# Tuning a minibinder against calpain small subunit 1

The target, calpain small subunit 1: MGAAWPSEAAAQYNPEPPPPRTHYSNIEANESEEVRQFRRLFAQLAGEDMEVSATELMNILNKVVTRHPDLKTDGFGIDTCRSMVAVMDSDTTGKLGFEEFKYLWNNIKKWQAIYKRFDIDCSGTIGSSELPGAFEAAGVAGGNVMGLGVGLSSSGFHLNEHLYNMIIRRYSDEEGNMDFDNFISCLVRLDAMFRAFKSLDKDGTGQIQVNIQEWLQLTMYS

The starting 65-residue minibinder: DEKEFKALEKELLRALERAKKRGGSLSEAFKIFEAFLKRISNKKDRKKFREAYFVFILSDYSDFF

Predicted complex (target, then binder):
Amino acid sequence: MGAAWPSEAAAQYNPEPPPPRTHYSNIEANESEEVRQFRRLFAQLAGEDMEVSATELMNILNKVVTRHPDLKTDGFGIDTCRSMVAVMDSDTTGKLGFEEFKYLWNNIKKWQAIYKRFDIDCSGTIGSSELPGAFEAAGVAGGNVMGLGVGLSSSGFHLNEHLYNMIIRRYSDEEGNMDFDNFISCLVRLDAMFRAFKSLDKDGTGQIQVNIQEWLQLTMYS
Amino acid sequence: DEKEFKALEKELLRALERAKKRGGSLSEAFKIFEAFLKRISNKKDRKKFREAYFVFILSDYSDFF
Repeated sequence: MGAAWPSEAAAQYNPEPPPPRTHYSNIEANESEEVRQFRRLFAQLAGEDMEVSATELMNILNKVVTRHPDLKTDGFGIDTCRSMVAVMDSDTTGKLGFEEFKYLWNNIKKWQAIYKRFDIDCSGTIGSSELPGAFEAAGVAGGNVMGLGVGLSSSGFHLNEHLYNMIIRRYSDEEGNMDFDNFISCLVRLDAMFRAFKSLDKDGTGQIQVNIQEWLQLTMYS
Repeated sequence: DEKEFKALEKELLRALERAKKRGGSLSEAFKIFEAFLKRISNKKDRKKFREAYFVFILSDYSDFF
């Protein structure tokens, strides 16, 4: 190449490095005072490393669920929270920082509203006949239609019938009913897997190339 | 003691709920919380108080983000 260009050309090819810690300070300086206070509160609850564990996440979320008895749920299990932390843990610390928590929380709010809307008989589960509609509302359409937009839940994603049935079988009870915990767990993981695929599919071909270590990281740390 | 802490926690949540019902801002909620927090010297109880407030904000100010 090309790649042995002078230092001026190398500066033009230099990919933008990850934001430094001062970048997080700049975000805080540009945010509203309300967001800044909430970020600091999160950090105080998280402790020294300014991140929350899966257990701390579970405790927080379940206390929120207790304030919403109309959801008719026992809340989140630890395995669900471990999965949510794993898929959101971009820096592999094993915990969630504030920005990762904020992203996760915004998705939970959105899918909680969908869950509530589709639990038509207020049984605390979404029946098998309602699940396709609920997934479509969440941005996961059945059939062969590709959506466009920002993020999985707004862009739409198609599951062929075989894949849909495998996912439903994994997250539903023996009658095909899905409770709150499993509904959120399914969507959080699907959203994260789709975002990871899109980040690797730089040419937009619908195909990616990964080695065995990358594949295992994506599938086992989730 | 534990009884006094729970009474104070209840008082905080009631004050926050009243402020929210009157259209109070998140900034007003933080001021109420800080005023209550100053009455607590025990670190463990202060952490519990912060957690109760954090849960309240997540639950009752869902459009905050």

The site is mostly helical. Its hydrophobic patch includes the target's F38, L41, L45, I60, V64, F101 and W105, bordered by charged residues such as E56, K63, R67 and K109. The binder meets it mainly with helix 3 and the tail that follows.

All structures and binding changes here are computed by a model, not measured. Each step mutates the current lead, the best design so far, and is compared with it.

## 1. What does E17D+F56D do?

The binder's E17, in helix 1, forms a salt bridge with the target's R67. F56, in helix 3, only grazes that arginine.

Result: The pair is predicted to impair binding severely, and no reliable pose emerges. Despite the nearby positive charge, aspartate may be a poor substitute for an aromatic ring within a helix.

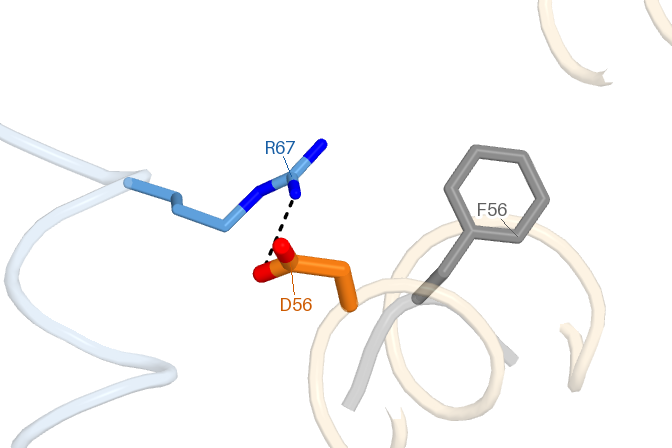
F56D near the target's R67, with the old side chain gray, the new one orange and target residues blue. Each close-up shows one of several predicted models, with close polar atoms joined by dashes; some don't hold up in repeat predictions, and the text doesn't count them.

## 2. How does I57D+L58Y+D60N+F65I fare?

The binder's I57, L58 and F65 all touch the target's F38, with the latter two also reaching W105. D60 pairs with the target's R67.

Result: This is a far poorer predicted binder, with no dependable placement. Putting a charge against the hydrophobic patch is one plausible cause, and removing the salt bridge is another.

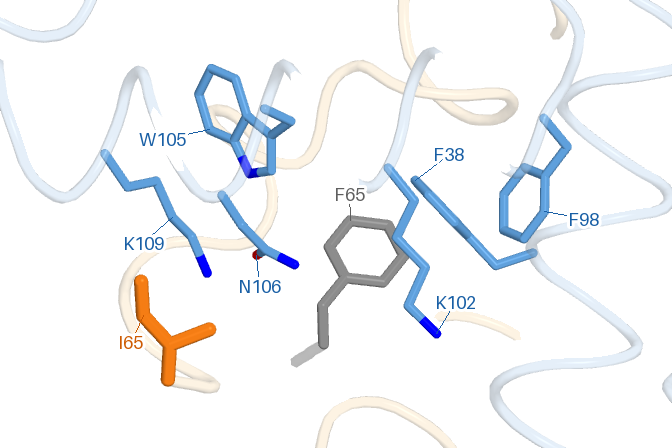
F65I overlaid on the earlier pose, near the target's F38, K102 and W105.

## 3. What comes of E17R+E51N?

Both binder glutamates form salt bridges, E17 with the target's R67 and E51, in helix 3, with its K63.

Result: The mutations are predicted to destabilize the complex. N51 still hydrogen-bonds to the target's K63, but R17 sits close to R67, so an attraction has probably become a repulsion.

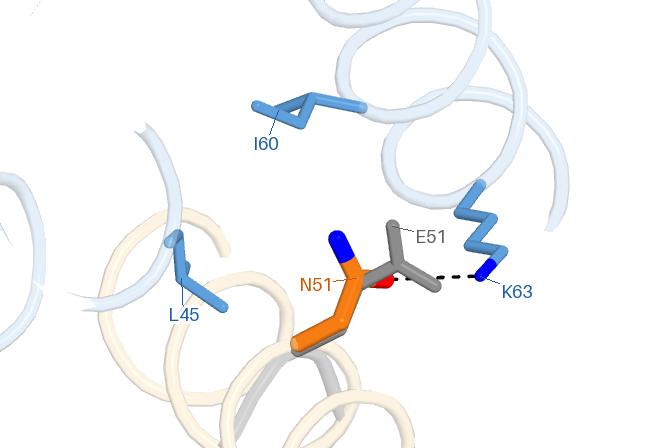
E51N beside the target's L45, I60 and K63.

## 4. What happens with F30V+R50T+E51R+F65L?

F30, in helix 2, rests on the target's Q37. R50 contacts the target's L41 and Q44, E51 pairs with its K63, and the terminal F65 lies against its F38, K102 and W105.

Result: This set is predicted to improve binding and becomes the current lead. R51 forms a salt bridge with the target's E56 and lies along N59 and I60, while the binder's E9 takes over K63. T50 meets the target's L45, and V30 hardly reaches Q37. L65 keeps the target's F38 and K102 and adds a backbone hydrogen bond to N106. The rearranged charge pairs may help, though no mutation is tested alone.

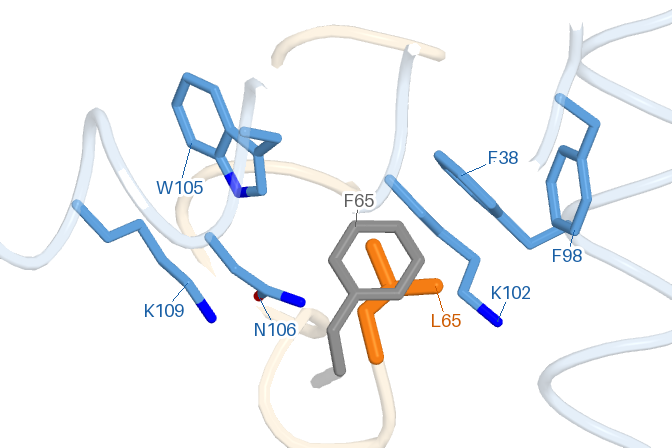
F65L among the target's F38, K102, W105 and N106.

## 5. What is the effect of L37I+D60Y?

L37, in helix 2, has no lasting target contact. D60 forms a salt bridge with the target's R67.

Result: The change is computed to be unfavorable. I37 stays off the interface, Y60 only brushes the target's R67, and the binder's S59 loses its hold there too. The missing charge pair is the likeliest explanation.

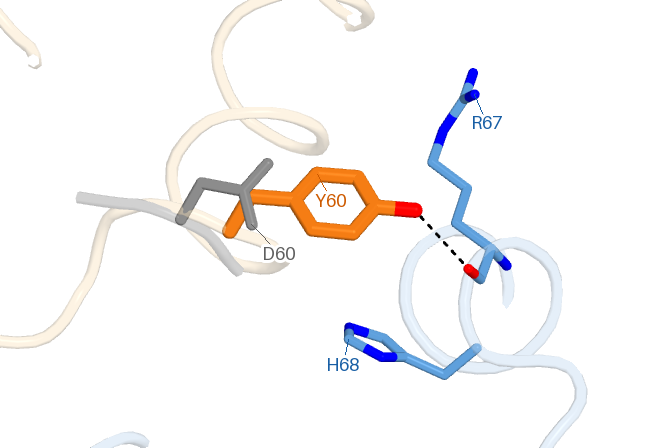
D60Y near the target's R67 and H68.

## 6. Where does K47D+L65Y lead?

K47, in helix 3, leans on the target's L45 and hydrogen-bonds to its backbone. L65 touches the target's F38, K102 and N106.

Result: The pair is predicted to be highly damaging, and the model cannot place the binder with confidence. Aspartate lacks lysine's reach and positive charge, and tyrosine may fit the tail's niche poorly.

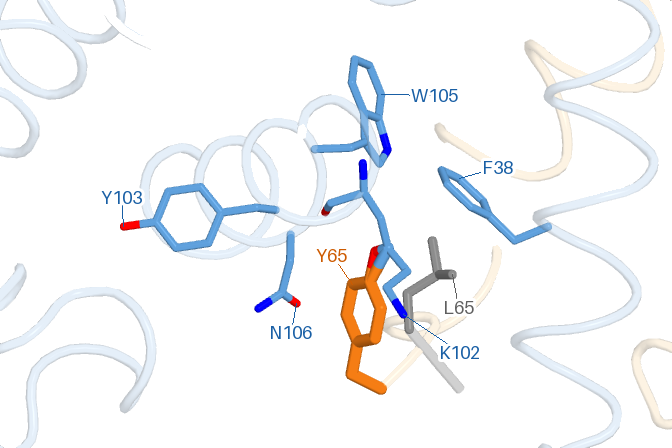
L65Y near the target's F38, K102, W105 and N106.

## 7. How does E17K+T50S+Y53L+F54M compare?

E17 now scarcely meets the target's R67. T50 touches the target's L45, Y53 its L41, and F54 nestles among F38, L41, F42, L45, I60 and F101.

Result: The variant is a poorer predicted binder. K17 makes no lasting contact, but L53 and M54 keep the same partners and S50 adds a hydrogen bond to the target's Q44. The contacts do not readily explain the decline; flexible methionine may fill the pocket less well than a ring.

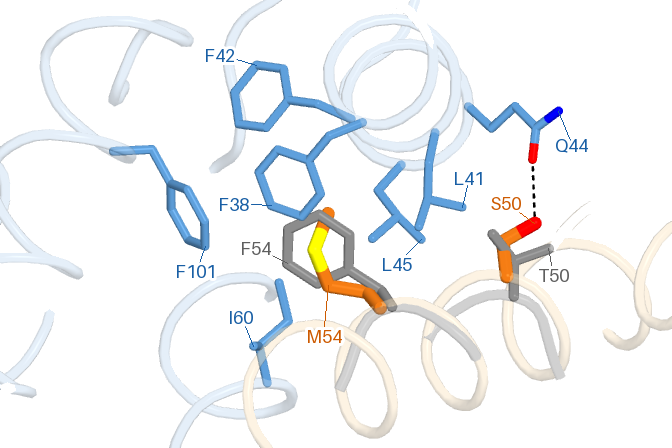
F54M and T50S near the target's F38, L41, Q44, L45 and F101.

## 8. What does T50W+F56Y do?

The binder's T50 sits against the target's L45, while F56 skims its R67.

Result: These mutations are predicted to destabilize the complex greatly, leaving the pose uncertain. Tryptophan's broad, rigid ring may crowd position 50, although the added hydroxyl at 56 could also contribute.

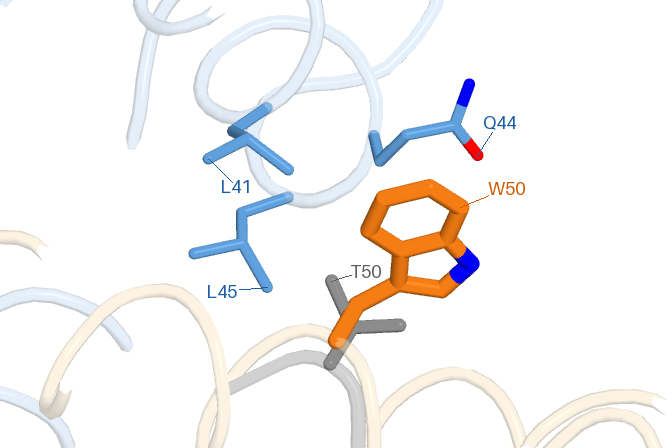
T50W beside the target's L41, Q44 and L45.

## 9. What follows from L26P+S27L+F33Y+R51K?

In helix 2, L26 touches the target's E34 and Q37, S27 hydrogen-bonds to Q37, and F33 grazes Q44. R51 pairs with the target's E56.

Result: This combination is computed to be strongly unfavorable. P26 and L27 lose the target's Q37, though Y33 reaches L41. K51 lies against the target's K63 instead of pairing with E56, and the binder's E9 loses its salt bridge. Lysine may not reproduce arginine's geometry, and proline may disturb the helix.

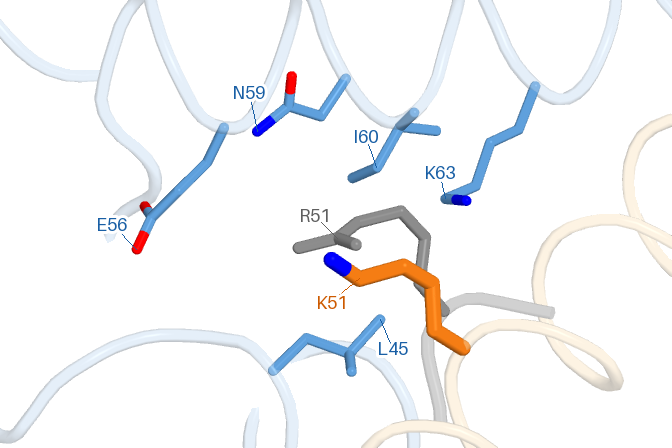
R51K among the target's E56, N59, I60 and K63.

## 10. How does E9F+L26N+F33L+F64Q fare?

E9 pairs with the target's K63, L26 touches its E34 and Q37, and F33 brushes Q44. In the tail, F64 covers the target's E34, V35 and F38.

Result: A much poorer predicted binder emerges, without a trustworthy pose. Removing a charge pair while making two hydrophobic contact residues polar probably costs too much.

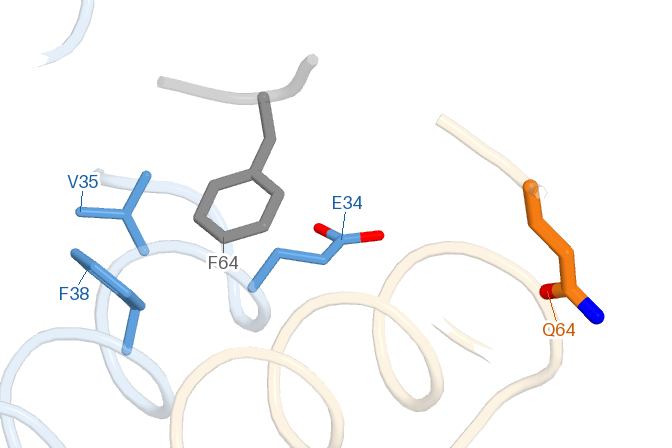
F64Q overlaid on the earlier pose, beside the target's E34, V35 and F38.

## 11. What comes of R51Y+S62G?

R51 forms a salt bridge with the target's E56. S62, in the tail, hydrogen-bonds to the target's W105 and K109.

Result: The pair is predicted to impair binding sharply. Y51 rests on the target's L45 and I60 but offers E56 no charge, and G62 has no hydroxyl and makes only faint contact. The binder's E9 also loses its salt bridge. The new packing apparently cannot replace these polar links.

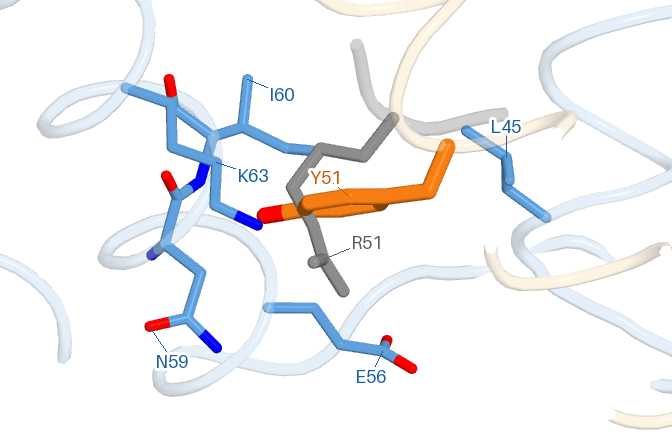
R51Y near the target's L45, E56, I60 and K63.

## 12. What happens with K47R+R51Q+F56W+L58A?

K47 touches the target's L45, R51 pairs with its E56, and F56 grazes R67. L58 sits against the target's F38, F101 and W105.

Result: The set is predicted to be very damaging. R47 takes over the salt bridge to the target's E56, Q51 retains I60, and W56 remains peripheral. A58 misses the target's F38 and F101, and the binder's F54 loses F42 and I60, suggesting an underfilled hydrophobic center.

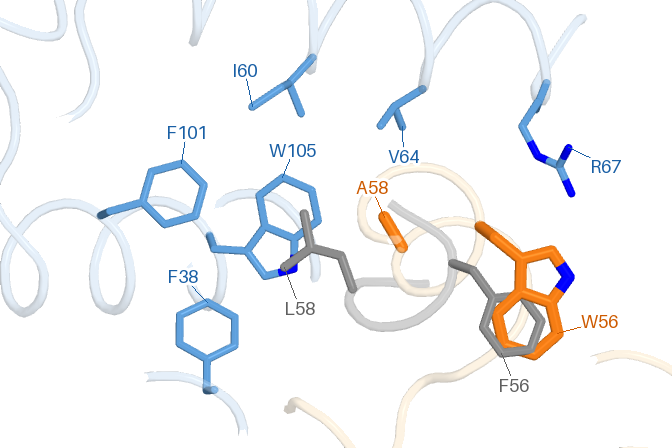
L58A and F56W near the target's F38, R67, F101 and W105.

## 13. What is the effect of S59Y+L65Y?

S59, in helix 3, hydrogen-bonds to the target's R67. L65 contacts the target's F38, K102 and N106.

Result: The double tyrosine is computed to be highly unfavorable. Y59 reaches widely, to the target's V64, H68, W105, K109 and Q112. However, Y65 keeps only N106, and the binder's F54 loses the target's F42 and I60. The added bulk may unseat the central packing.

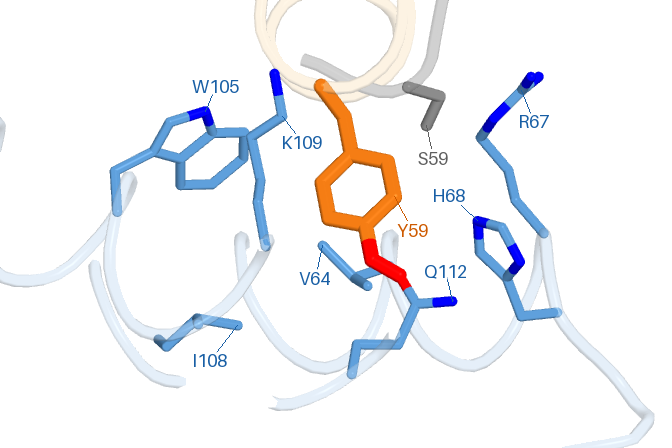
S59Y among the target's V64, H68, W105, K109 and Q112.

## 14. How does A29L+S59V compare?

A29, in helix 2, makes no lasting target contact. S59 lies against the target's R67 and hydrogen-bonds to it.

Result: The pair is predicted to be advantageous and becomes the current lead. V59 gives up the hydrogen bond but touches the target's V64 as well as R67, so a compact nonpolar group seems to suit this spot. L29 remains off the interface, though it could help by supporting the binder's fold.

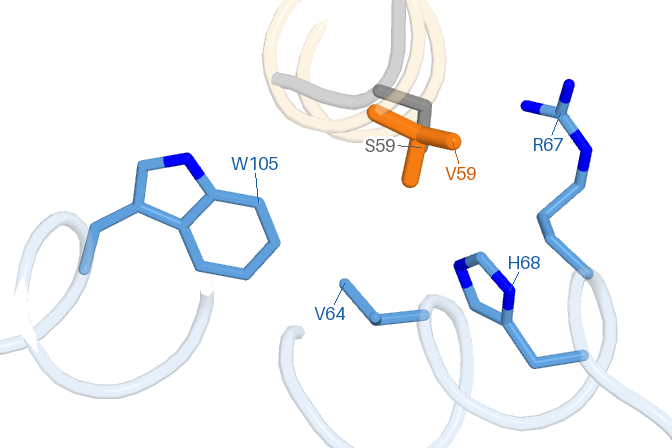
S59V beside the target's V64, R67, H68 and W105.

## 15. Where does Y53L+F56L+D60I+D63P lead?

Y53 rests on the target's L41, and D60 pairs with its R67. F56 and the tail's D63 lightly brush the target's R67 and K109, respectively.

Result: This variant is a far poorer predicted binder. L53 and I60 lose steady contact with the target, while L56 and P63 stay marginal. The binder's K47 also loses the salt bridge it makes with the target's E56 in the current lead. The broken charge pairs probably contribute.

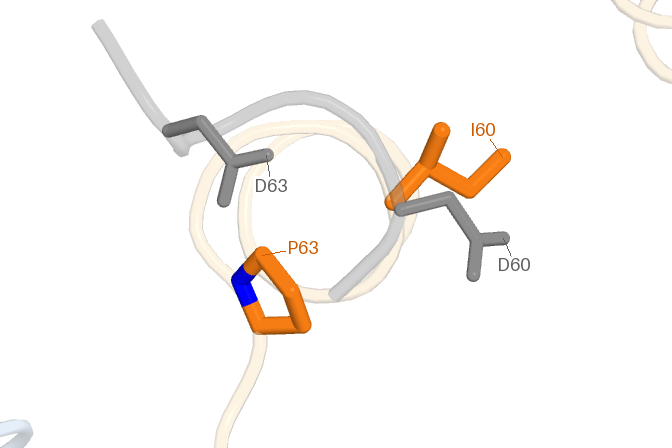
D63P and D60I, with the old binder overlaid on the new pose and no target residue near enough to draw.

## 16. What does F33A+K47M+F56L+L58V do?

F33 and F56 skim the target's Q44 and R67, respectively. K47 contacts the target's L45 and E56, and L58 meets its F38, F101 and W105.

Result: The mutations are predicted to destabilize the complex substantially, and the pose moves. A33 loses contact and L56 stays peripheral. M47 keeps the target's L45 but cannot pair with E56, and V58 falls short of F101. As in step 12, a shorter side chain at 58 may loosen the center.

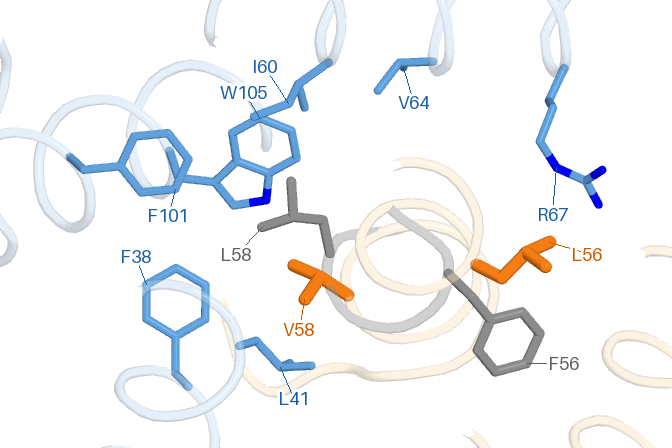
L58V and F56L near the target's F38, R67, F101 and W105.

## 17. What follows from L26M+A52M+F56L+S62E?

L26 touches the target's E34 and Q37, while A52 and F56 graze its K63 and R67, respectively. S62 hydrogen-bonds to the target's W105 and K109.

Result: The set is predicted to impair binding. M52 gains contact with the target's K63 and L56 changes little, but M26 loses Q37. E62 keeps only the backbone bond to the target's K109, and the binder's L65 loses its bond to N106. A looser tail may be responsible.

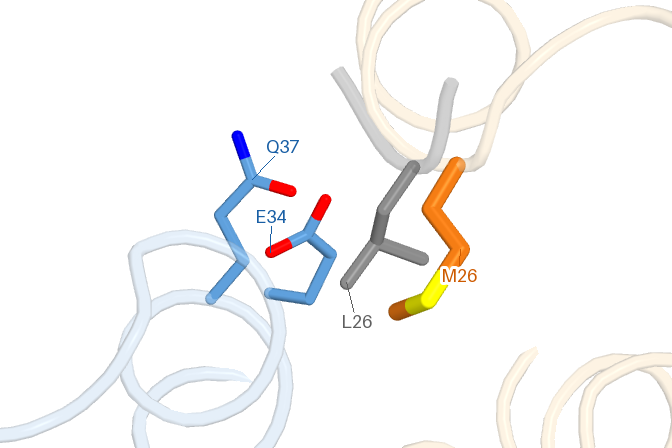
L26M beside the target's E34 and Q37.

## 18. How does A52Q+F54Y+V55Q+V59T fare?

A52 brushes the target's K63, and F54 fills the pocket around its F38 and F101. V55 touches the target's I60, K63 and V64, and V59 meets V64 and R67.

Result: The combination is computed to be strongly unfavorable, with no convincing pose. Every mutation adds a polar group, and the hydrophobic patch probably offers too few hydrogen-bond partners to satisfy them.

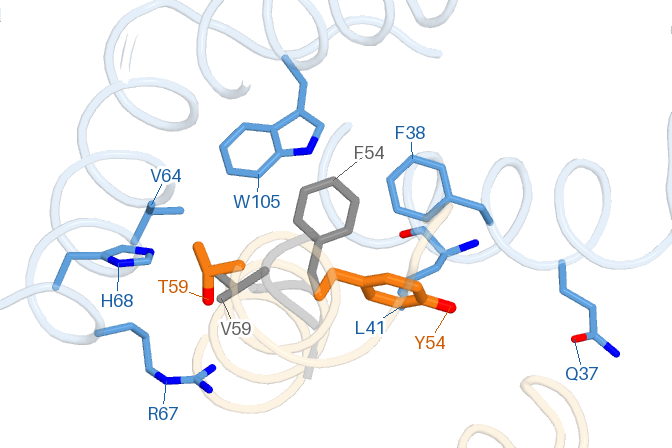
F54Y and V59T overlaid on the earlier pose, near the target's F38, L41, V64 and R67.

## The final design

The best design comes from step 14 and carries A29L+F30V+R50T+E51R+S59V+F65L. It is a far better predicted binder than the start, with a confidently modelled interface.

Its sequence: DEKEFKALEKELLRALERAKKRGGSLSELVKIFEAFLKRISNKKDRKKFTRAYFVFILVDYSDFL

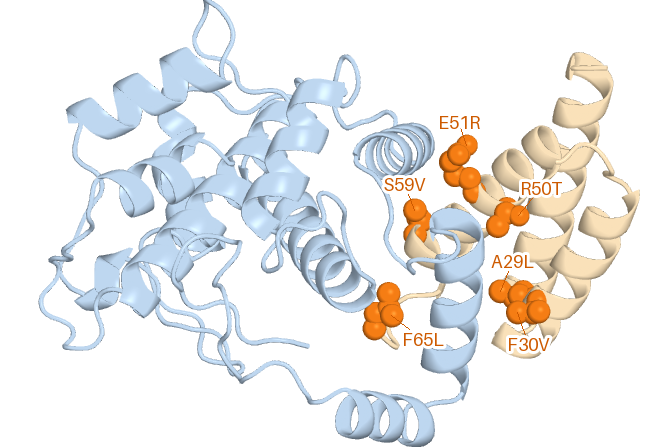
The final complex, with the target pale blue, the binder pale orange and side chains that differ from the start as orange spheres.

## What this target wants

The predictions favor a hydrophobic face on helix 3. The binder's F54 and L58 form its center, against the target's F38, F101 and their neighbors, with Y53, V55, I57 and a compact V59 around them. In the tail, F64 and L65 extend the nonpolar cover over the target's F38.

At the rim, the predictions favor matched charges: the binder's K47 and R51 toward the target's E56, E9 toward K63, and D60 toward R67. Small hydroxyl-bearing residues suit the edges, with S27 at the target's Q37, T50 at Q44 and L45, and S62 at W105 and K109.

Because mutations were always combined, individual preferences remain inferences. The predictions argue against adding polar groups to the hydrophobic face, shortening L58, breaking the lead's salt bridges, or placing tryptophan at 50 or tyrosine at 59 or 65. F56 also seems worth keeping: it hardly contacts the target, yet every variant replacing it is a poorer predicted binder.